# Side-chain swaps in a minibinder for a bacterial PIN domain protein

Target, a bacterial PIN domain-containing protein: MRVFLDANILFSAAKSDGAVRAMLQLLVDRGHDCRADAYVVAEARRNLTAKGPEALDVLNTLLADLQIAAATPAAEQSGDLDWLPEKDRPVLAAAIRLACEVLVTGDRTHFGPGYGQTFGGVTIHSPRSLVEQLLA

Starting binder, 88 residues: MKMTKKEQLKKAKKMYKKLLKAMKKGDRKKFKKLLSKYVKFLFKNKALEDKEVREEFIKVAFWGIDNYDFDEFYNPDAPDYEELKKKQ

The predicted pose of the binder on its target:
Amino acid sequence: MRVFLDANILFSAAKSDGAVRAMLQLLVDRGHDCRADAYVVAEARRNLTAKGPEALDVLNTLLADLQIAAATPAAEQSGDLDWLPEKDRPVLAAAIRLACEVLVTGDRTHFGPGYGQTFGGVTIHSPRSLVEQLLA
Amino acid sequence: MKMTKKEQLKKAKKMYKKLLKAMKKGDRKKFKKLLSKYVKFLFKNKALEDKEVREEFIKVAFWGIDNYDFDEFYNPDAPDYEELKKKQ
């Protein structure tokens, strides 16, 4: 399964040895293709620099197991994105461009209306719903 | 030297019960420490192959996500990182 990771997933997995890191390890251990791009990686680094700089080395280690793409240029962002705030549109656009089957995100405020829905072949999951599917 | 599957499942249940106790007390620090040990044990011993262990793991792991892991990143009242970036 090709899975695009939102910045909050990278942040949480890097910052604590908790459920989000366990989810990522489960995805990788089962041979799933975990993808991110420079846009979400930069956001995760900015948040870690501000709130948990001690975890930046852990982030770098986690990134080694991922497929990291360049950010999607604005002219190439396509799909049904208008329901999202402008800062979140590049995240879904990247998941679509990279042909991911899943976008996993903890952003219930902005992505929550899209949980369980499919956009351009990408189904949006919360961490809970993704792990429930992986363990079913 | 190796634990049997029965012993692994018994230890996983014991760790789960400790997590539930920390969860009920709201002890964030103890819960996170215990969760880290629990996750490492489950993966080392491949204990998630057991259905009951999977159900127990989902219950405690996502309580931590719902209550702790995204507060620092996903707080709508948190400072706007894009605004902070522009000041640099």

The target site is mostly helical, with nonpolar patches around A19, A22, P127, V131 and L135 and charges at K15, D17 and R128. The binder meets it with helices 2 and 3.

All structures and binding effects here are computed, not measured. Each variant is compared with the reference, the best design so far. Swaps always name binder residues.

## F43G and F57Q

What happens to binding when the binder carries F43G and F57Q?

Prediction: It probably deteriorates. Binder F43 packs against target A22, Q25 and L26, and binder F57 against target L135. Glycine removes one ring and polar glutamine replaces the other, plausibly costing nonpolar contact. The variant has no reliable pose.

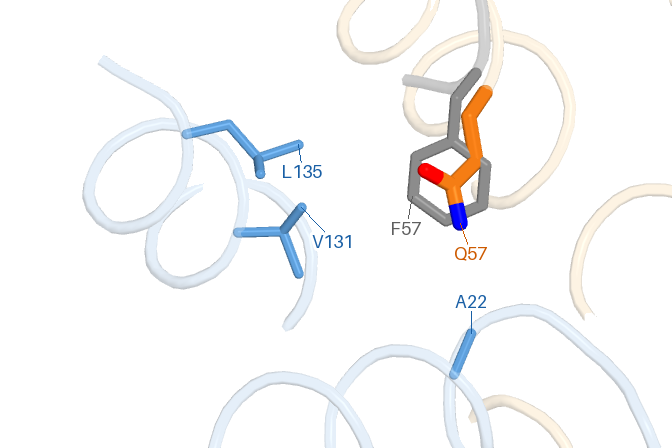
F57Q overlaid on the reference pose near target A22, V131 and L135, with the old side chain gray, the new one orange and target residues blue. Only one of the repeated predictions is pictured each time, with dashes for its possible hydrogen bonds; the description keeps to bonds found in a majority of the models.

## F62Y and Y74F

Following F62Y and Y74F, how does the binder compare with the reference?

Prediction: It binds worse. Binder F62 rests on target P127, R128 and V131, where an added hydroxyl may be hard to accommodate. Binder Y74 loses its hydroxyl while lying against target D107. With the pose uncertain, either could be responsible.

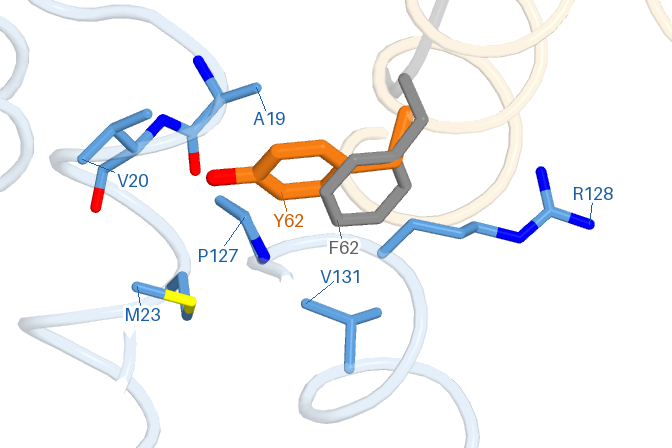
F62Y near target A19, P127, R128 and V131.

## L35G and I58E

Do L35G and I58E hurt binding?

Prediction: Yes, badly, and no dependable pose emerges. Binder I58 packs on target E132 and L135, so glutamate there may bring charge repulsion. Binder L35 only grazes target A19, but glycine could weaken helix 2.

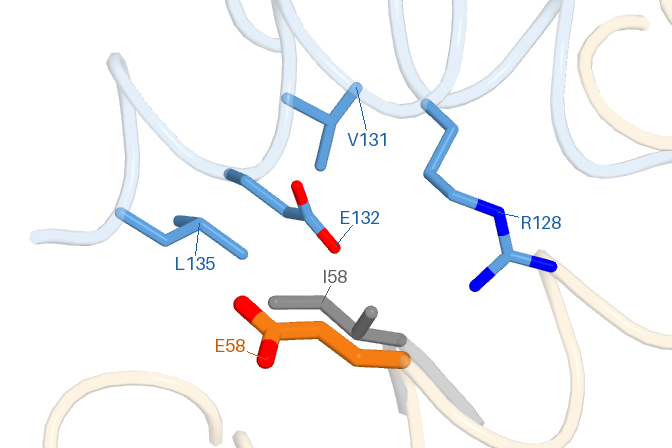
I58E overlaid on the reference pose near target V131, E132 and L135.

## F57L and D69N

Would F57L with D69N improve on the reference?

Prediction: No, it is a setback. Leucine is nonpolar but may not reach target L135 as the ring does. Asparagine removes a charge that lightly brushes target S12, S16 and V20. The new contacts cannot be assigned reliably.

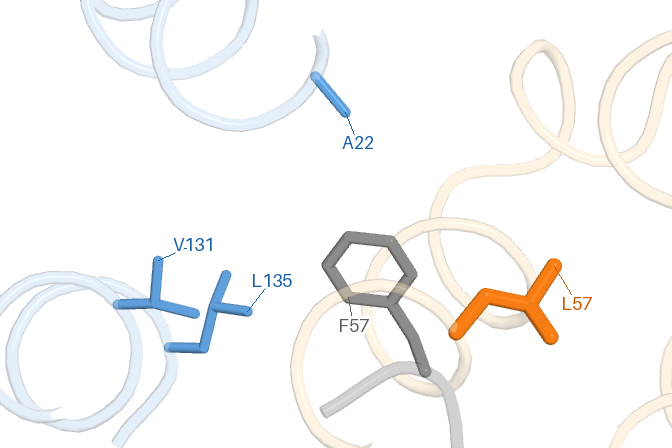
F57L near target A22, V131 and L135.

## D66G and D69A

Is the effect of D66G and D69A on affinity positive, negative or null?

Prediction: Negative. Binder D66 forms a salt bridge with target R128, which glycine cannot make, and alanine removes the neighbouring acid at 69. Losing the bridge is a plausible cause, though the variant's placement is uncertain.

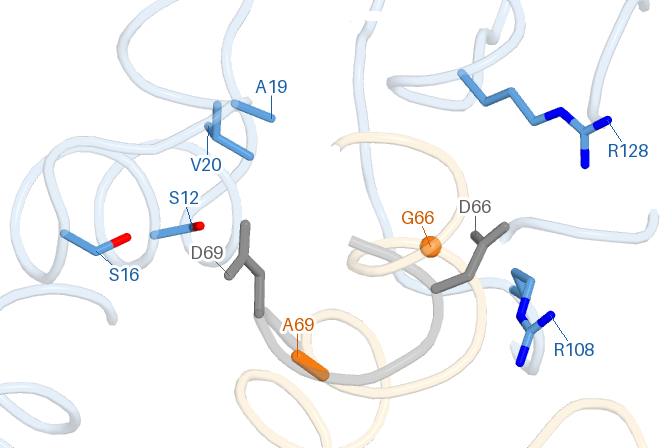
D66G and D69A near target S12, S16, R108 and R128.

## D66E and K87R

Would you expect D66E and K87R to destabilise the complex?

Prediction: No, it is likely much more stable. Binder E66 keeps the salt bridge to target R128 and also packs and pairs with target R108. Its extra reach probably explains the gain, since binder 87 makes no lasting contact before or after.

Elsewhere, binder V39 gains contact with target G18 and binder I58 a backbone hydrogen bond to target R128, while binder K40 loses its bridge to target D17. This variant becomes the reference.

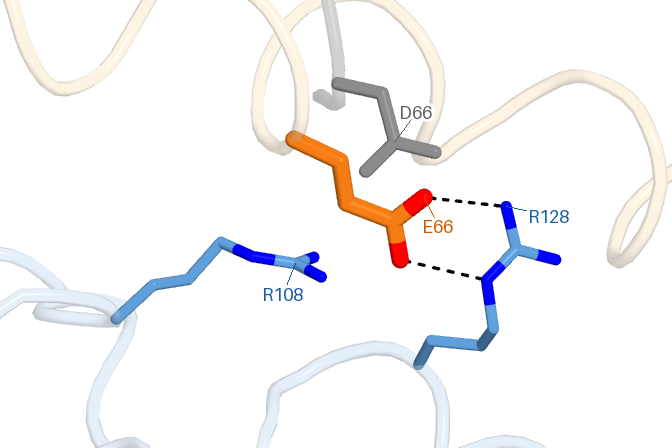
D66E with target R108 and R128.

## F57Y and P76A

What happens to binding with F57Y and P76A?

Prediction: It probably deteriorates sharply, with no trustworthy pose. In this reference, binder F57 lightly touches target A19, A22, V131 and L135, nonpolar surroundings that may disfavor a hydroxyl. Binder P76 has no stable target contact, but replacing it could loosen its loop.

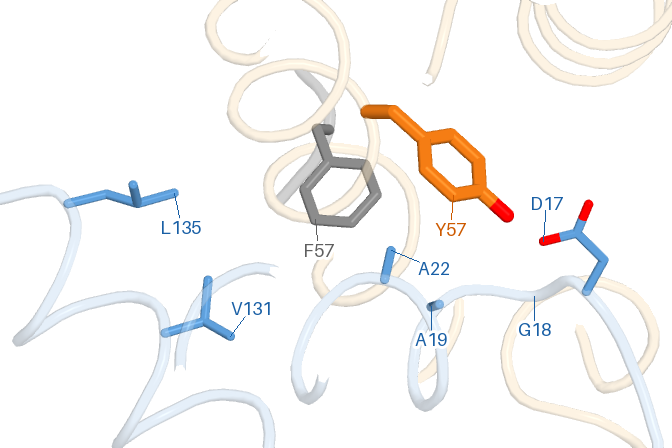
F57Y near target A19, A22, V131 and L135.

## P76M and P79E

Following P76M and P79E, how does the binder compare?

Prediction: It binds far worse, and its position is unresolved. Neither loop proline touches the target consistently, so contacts do not explain this. Proline restricts the backbone and may hold this loop in shape.

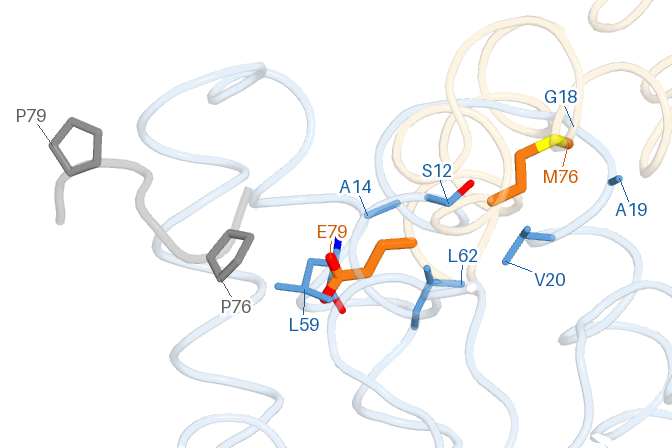
P76M and P79E overlaid on the reference pose near target S12, A14, A19 and V20.

## F62Y and A78L

Do F62Y and A78L hurt binding?

Prediction: Yes, severely, leaving the pose in doubt. Binder F62 now packs on target A19 as well as P127, R128 and V131, while binder A78 makes no steady contact. A second loss with Y62 suggests the patch disfavors a hydroxyl, though tyrosine is never tested alone.

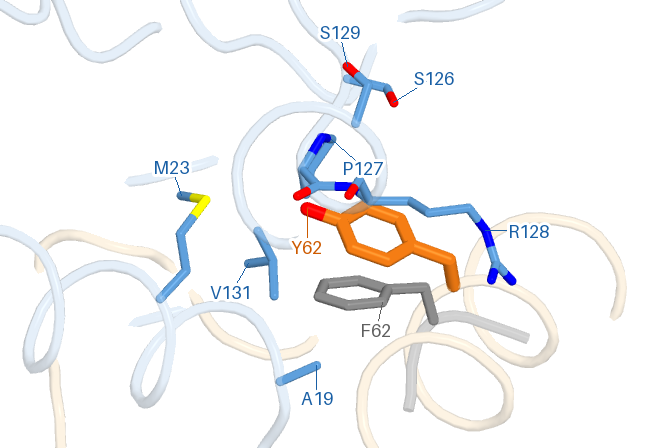
F62Y overlaid on the reference pose near target A19, P127, R128 and V131.

## V39Q and Y74S

Would V39Q with Y74S improve on the reference?

Prediction: No, it is a large setback without a credible pose. Binder V39 packs on target D17 and G18, and binder Y74 on target N8 and D107. A flexible polar side chain at 39 and a missing ring at 74 could both loosen that packing.

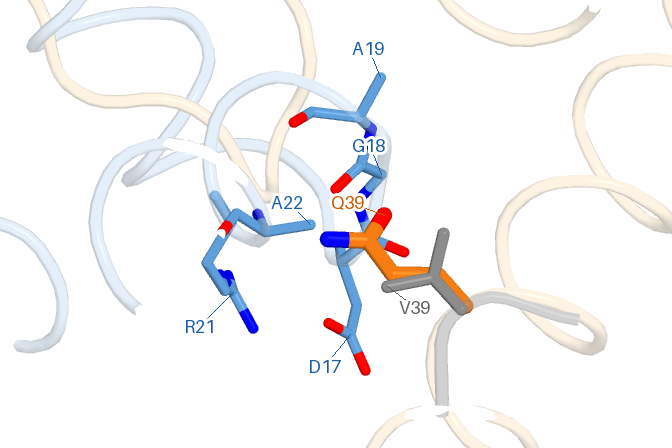
V39Q overlaid on the reference pose near target D17, G18 and A22.

## I65A and D80T

Is the effect of I65A and D80T on affinity positive, negative or null?

Prediction: Positive. Binder I65 packs on target V20, whereas A65 only skims target A19 and V20. Binder 80 has no steady contact either way.

The pose shifts, perhaps because alanine lets the binder settle differently. Binder L35 gains packing on target G18, and binder S36 packs on and hydrogen-bonds to target D17, although binder I58 loses its hydrogen bond to target R128. Both swaps carry forward.

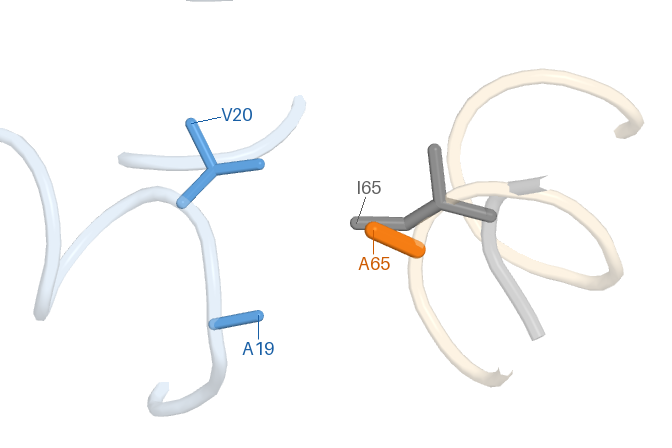
I65A beside target A19 and V20.

## S36E and K59M

Would you expect S36E and K59M to destabilise the complex?

Prediction: Yes, likely by a wide margin. Binder E36 loses serine's hydrogen bond and packing with target D17, possibly because the two acids repel. The pose moves, and binder K40 loses the bridge to D17 that it has in this reference. Binder 59 goes from grazing target R128 to packing on target E132 and L135, apparently without compensating.

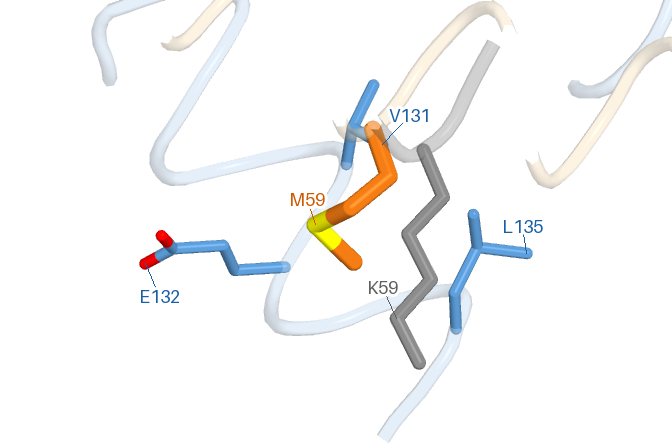
K59M near target V131, E132 and L135, with the old binder overlaid on the new pose.

## R54N and K59W

What happens to binding with R54N and K59W?

Prediction: It probably deteriorates greatly. Binder R54 packs on target L135 and hydrogen-bonds to its backbone, but the shorter asparagine hardly reaches it. Binder W59, like the lysine, only brushes target R128. Binder E66 also loses its R128 bridge, and these losses seem to outweigh gains such as binder K32 bonding to target S16.

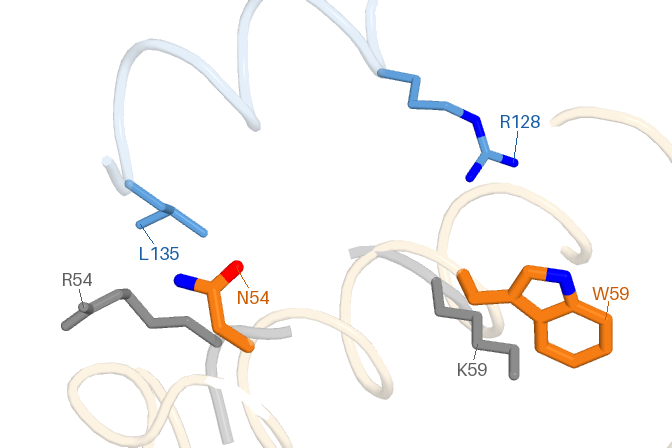
R54N and K59W with target R128 and L135.

## F57R and A65L

Following F57R and A65L, how does the binder compare?

Prediction: It binds much worse, with no reliable placement. Arginine puts a charge where binder F57 packs on target L135. Leucine at 65 may crowd target A19 and V20, which alanine just touches.

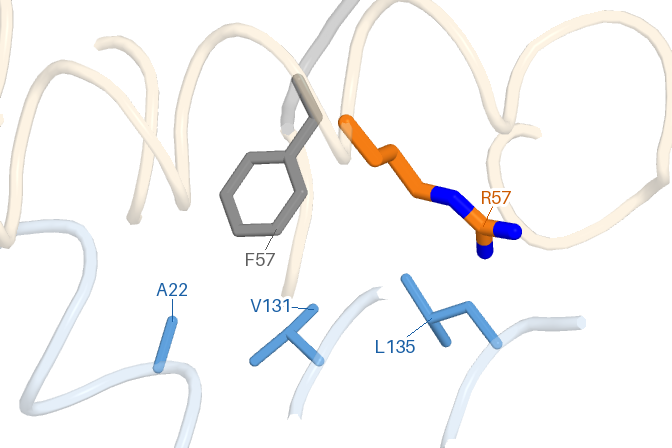
F57R overlaid on the reference pose near target A22, V131 and L135.

## A65I and D69R

Do A65I and D69R hurt binding?

Prediction: Yes, considerably, and the pose is uncertain. Binder D69 now packs on and hydrogen-bonds to target S12, a fit that long, positive arginine may disrupt. Isoleucine restores bulk beside target V20, but earlier references tolerate it, so it may not be the main cause.

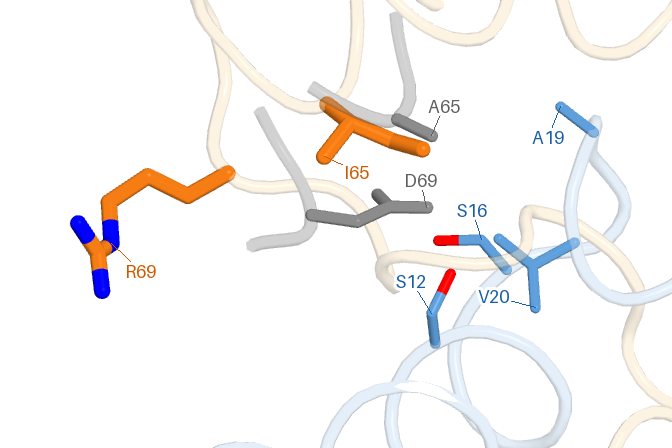
A65I and D69R overlaid on the reference pose near target S12, S16, A19 and V20.

## V39I and K59E

Would V39I with K59E improve on the reference?

Prediction: Yes, it is an improvement. Binder I39 packs on target G18 and A22, which valine only grazes here, so the extra carbon may fill a gap. Binder E59 could suit target R128 electrostatically, but contact stays marginal. Binder K32 no longer sits near the like charge of target K15, while binder L35 loses its G18 packing. This becomes the reference.

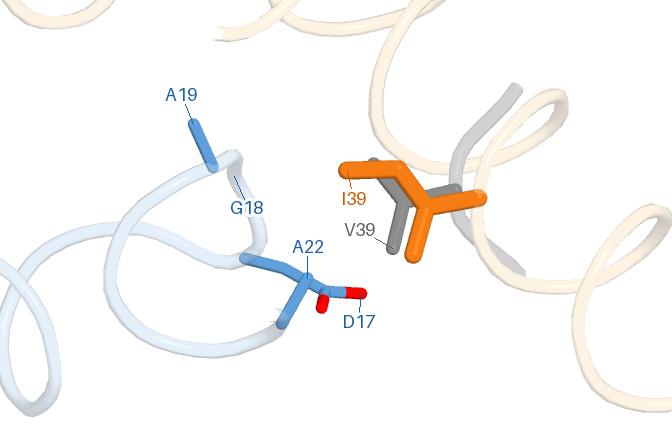
V39I near target D17, G18, A19 and A22.

## K40H and F57I

Is the effect of K40H and F57I on affinity positive, negative or null?

Prediction: Strongly negative. Binder H40 trades a salt bridge with target D17 for a hydrogen bond, and binder I57 loses the ring's contact with target L135. Binder I39 and F43 both come off target A22, and F43 off target L26, suggesting a wider loosening that new hydrogen bonds to target S16 do not offset.

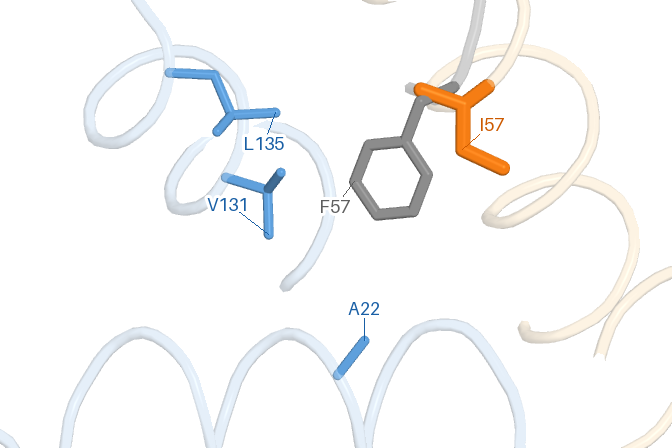
F57I near target A22, V131 and L135.

## F62N and F70E

Would you expect F62N and F70E to destabilise the complex?

Prediction: Yes, likely a great deal, and no convincing pose remains. Binder F62 covers target A19, P127, R128 and V131, while binder F70 covers target N8, I9, V20, G106 and P127. Smaller, polar replacements probably cannot sustain this largely nonpolar packing.

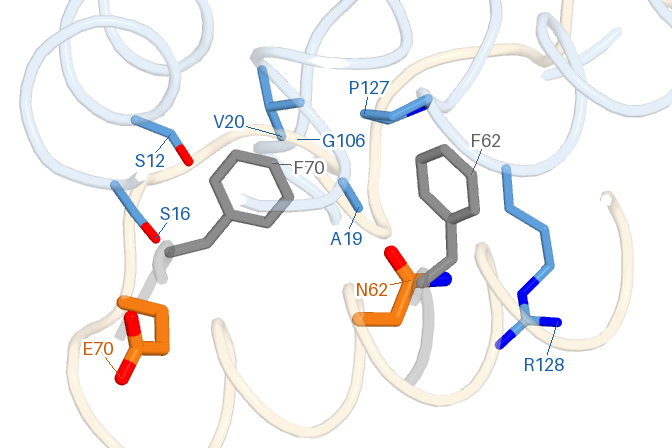
F62N and F70E overlaid on the reference pose near target A19, V20, G106, P127 and R128.

## What the predictions favor

The best design carries V39I, K59E, I65A, D66E, D80T and K87R. It is predicted to bind far better than the start, with a confidently modelled interface.

Final binder: MKMTKKEQLKKAKKMYKKLLKAMKKGDRKKFKKLLSKYIKFLFKNKALEDKEVREEFIEVAFWGAENYDFDEFYNPDAPTYEELKKRQ

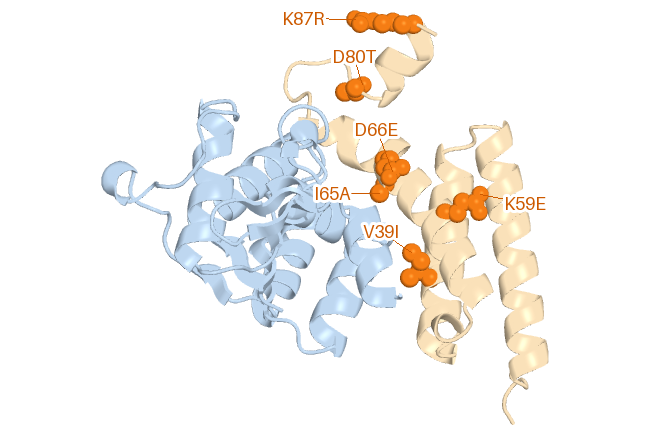
The final complex, with the target pale blue, the binder pale orange and side chains that differ from the start as orange spheres.

Because swaps come in pairs, individual preferences are inferences. The predictions favor phenylalanines at binder 43, 57, 62 and 70, covering the target surface around A22, L135, P127 and V20. Binder I39 fits against target G18 and A22, binder I58 against target V131 and L135, and a small residue seems to suit binder 65. Binder Y74 rests on target D107. Binder E72 and F73, never varied, engage target K15 and F11.

The favored polar pairs are binder S36 and K40 with target D17, binder R54 with the target L135 backbone, binder E66 with target R128, and binder D69 with target S12. The second bridge from E66, to target R108, does not persist in the final model.

The predictions argue against acids facing target D17 or E132, against replacing the interface phenylalanines even with tyrosine, and against removing the binder's loop prolines at 76 and 79.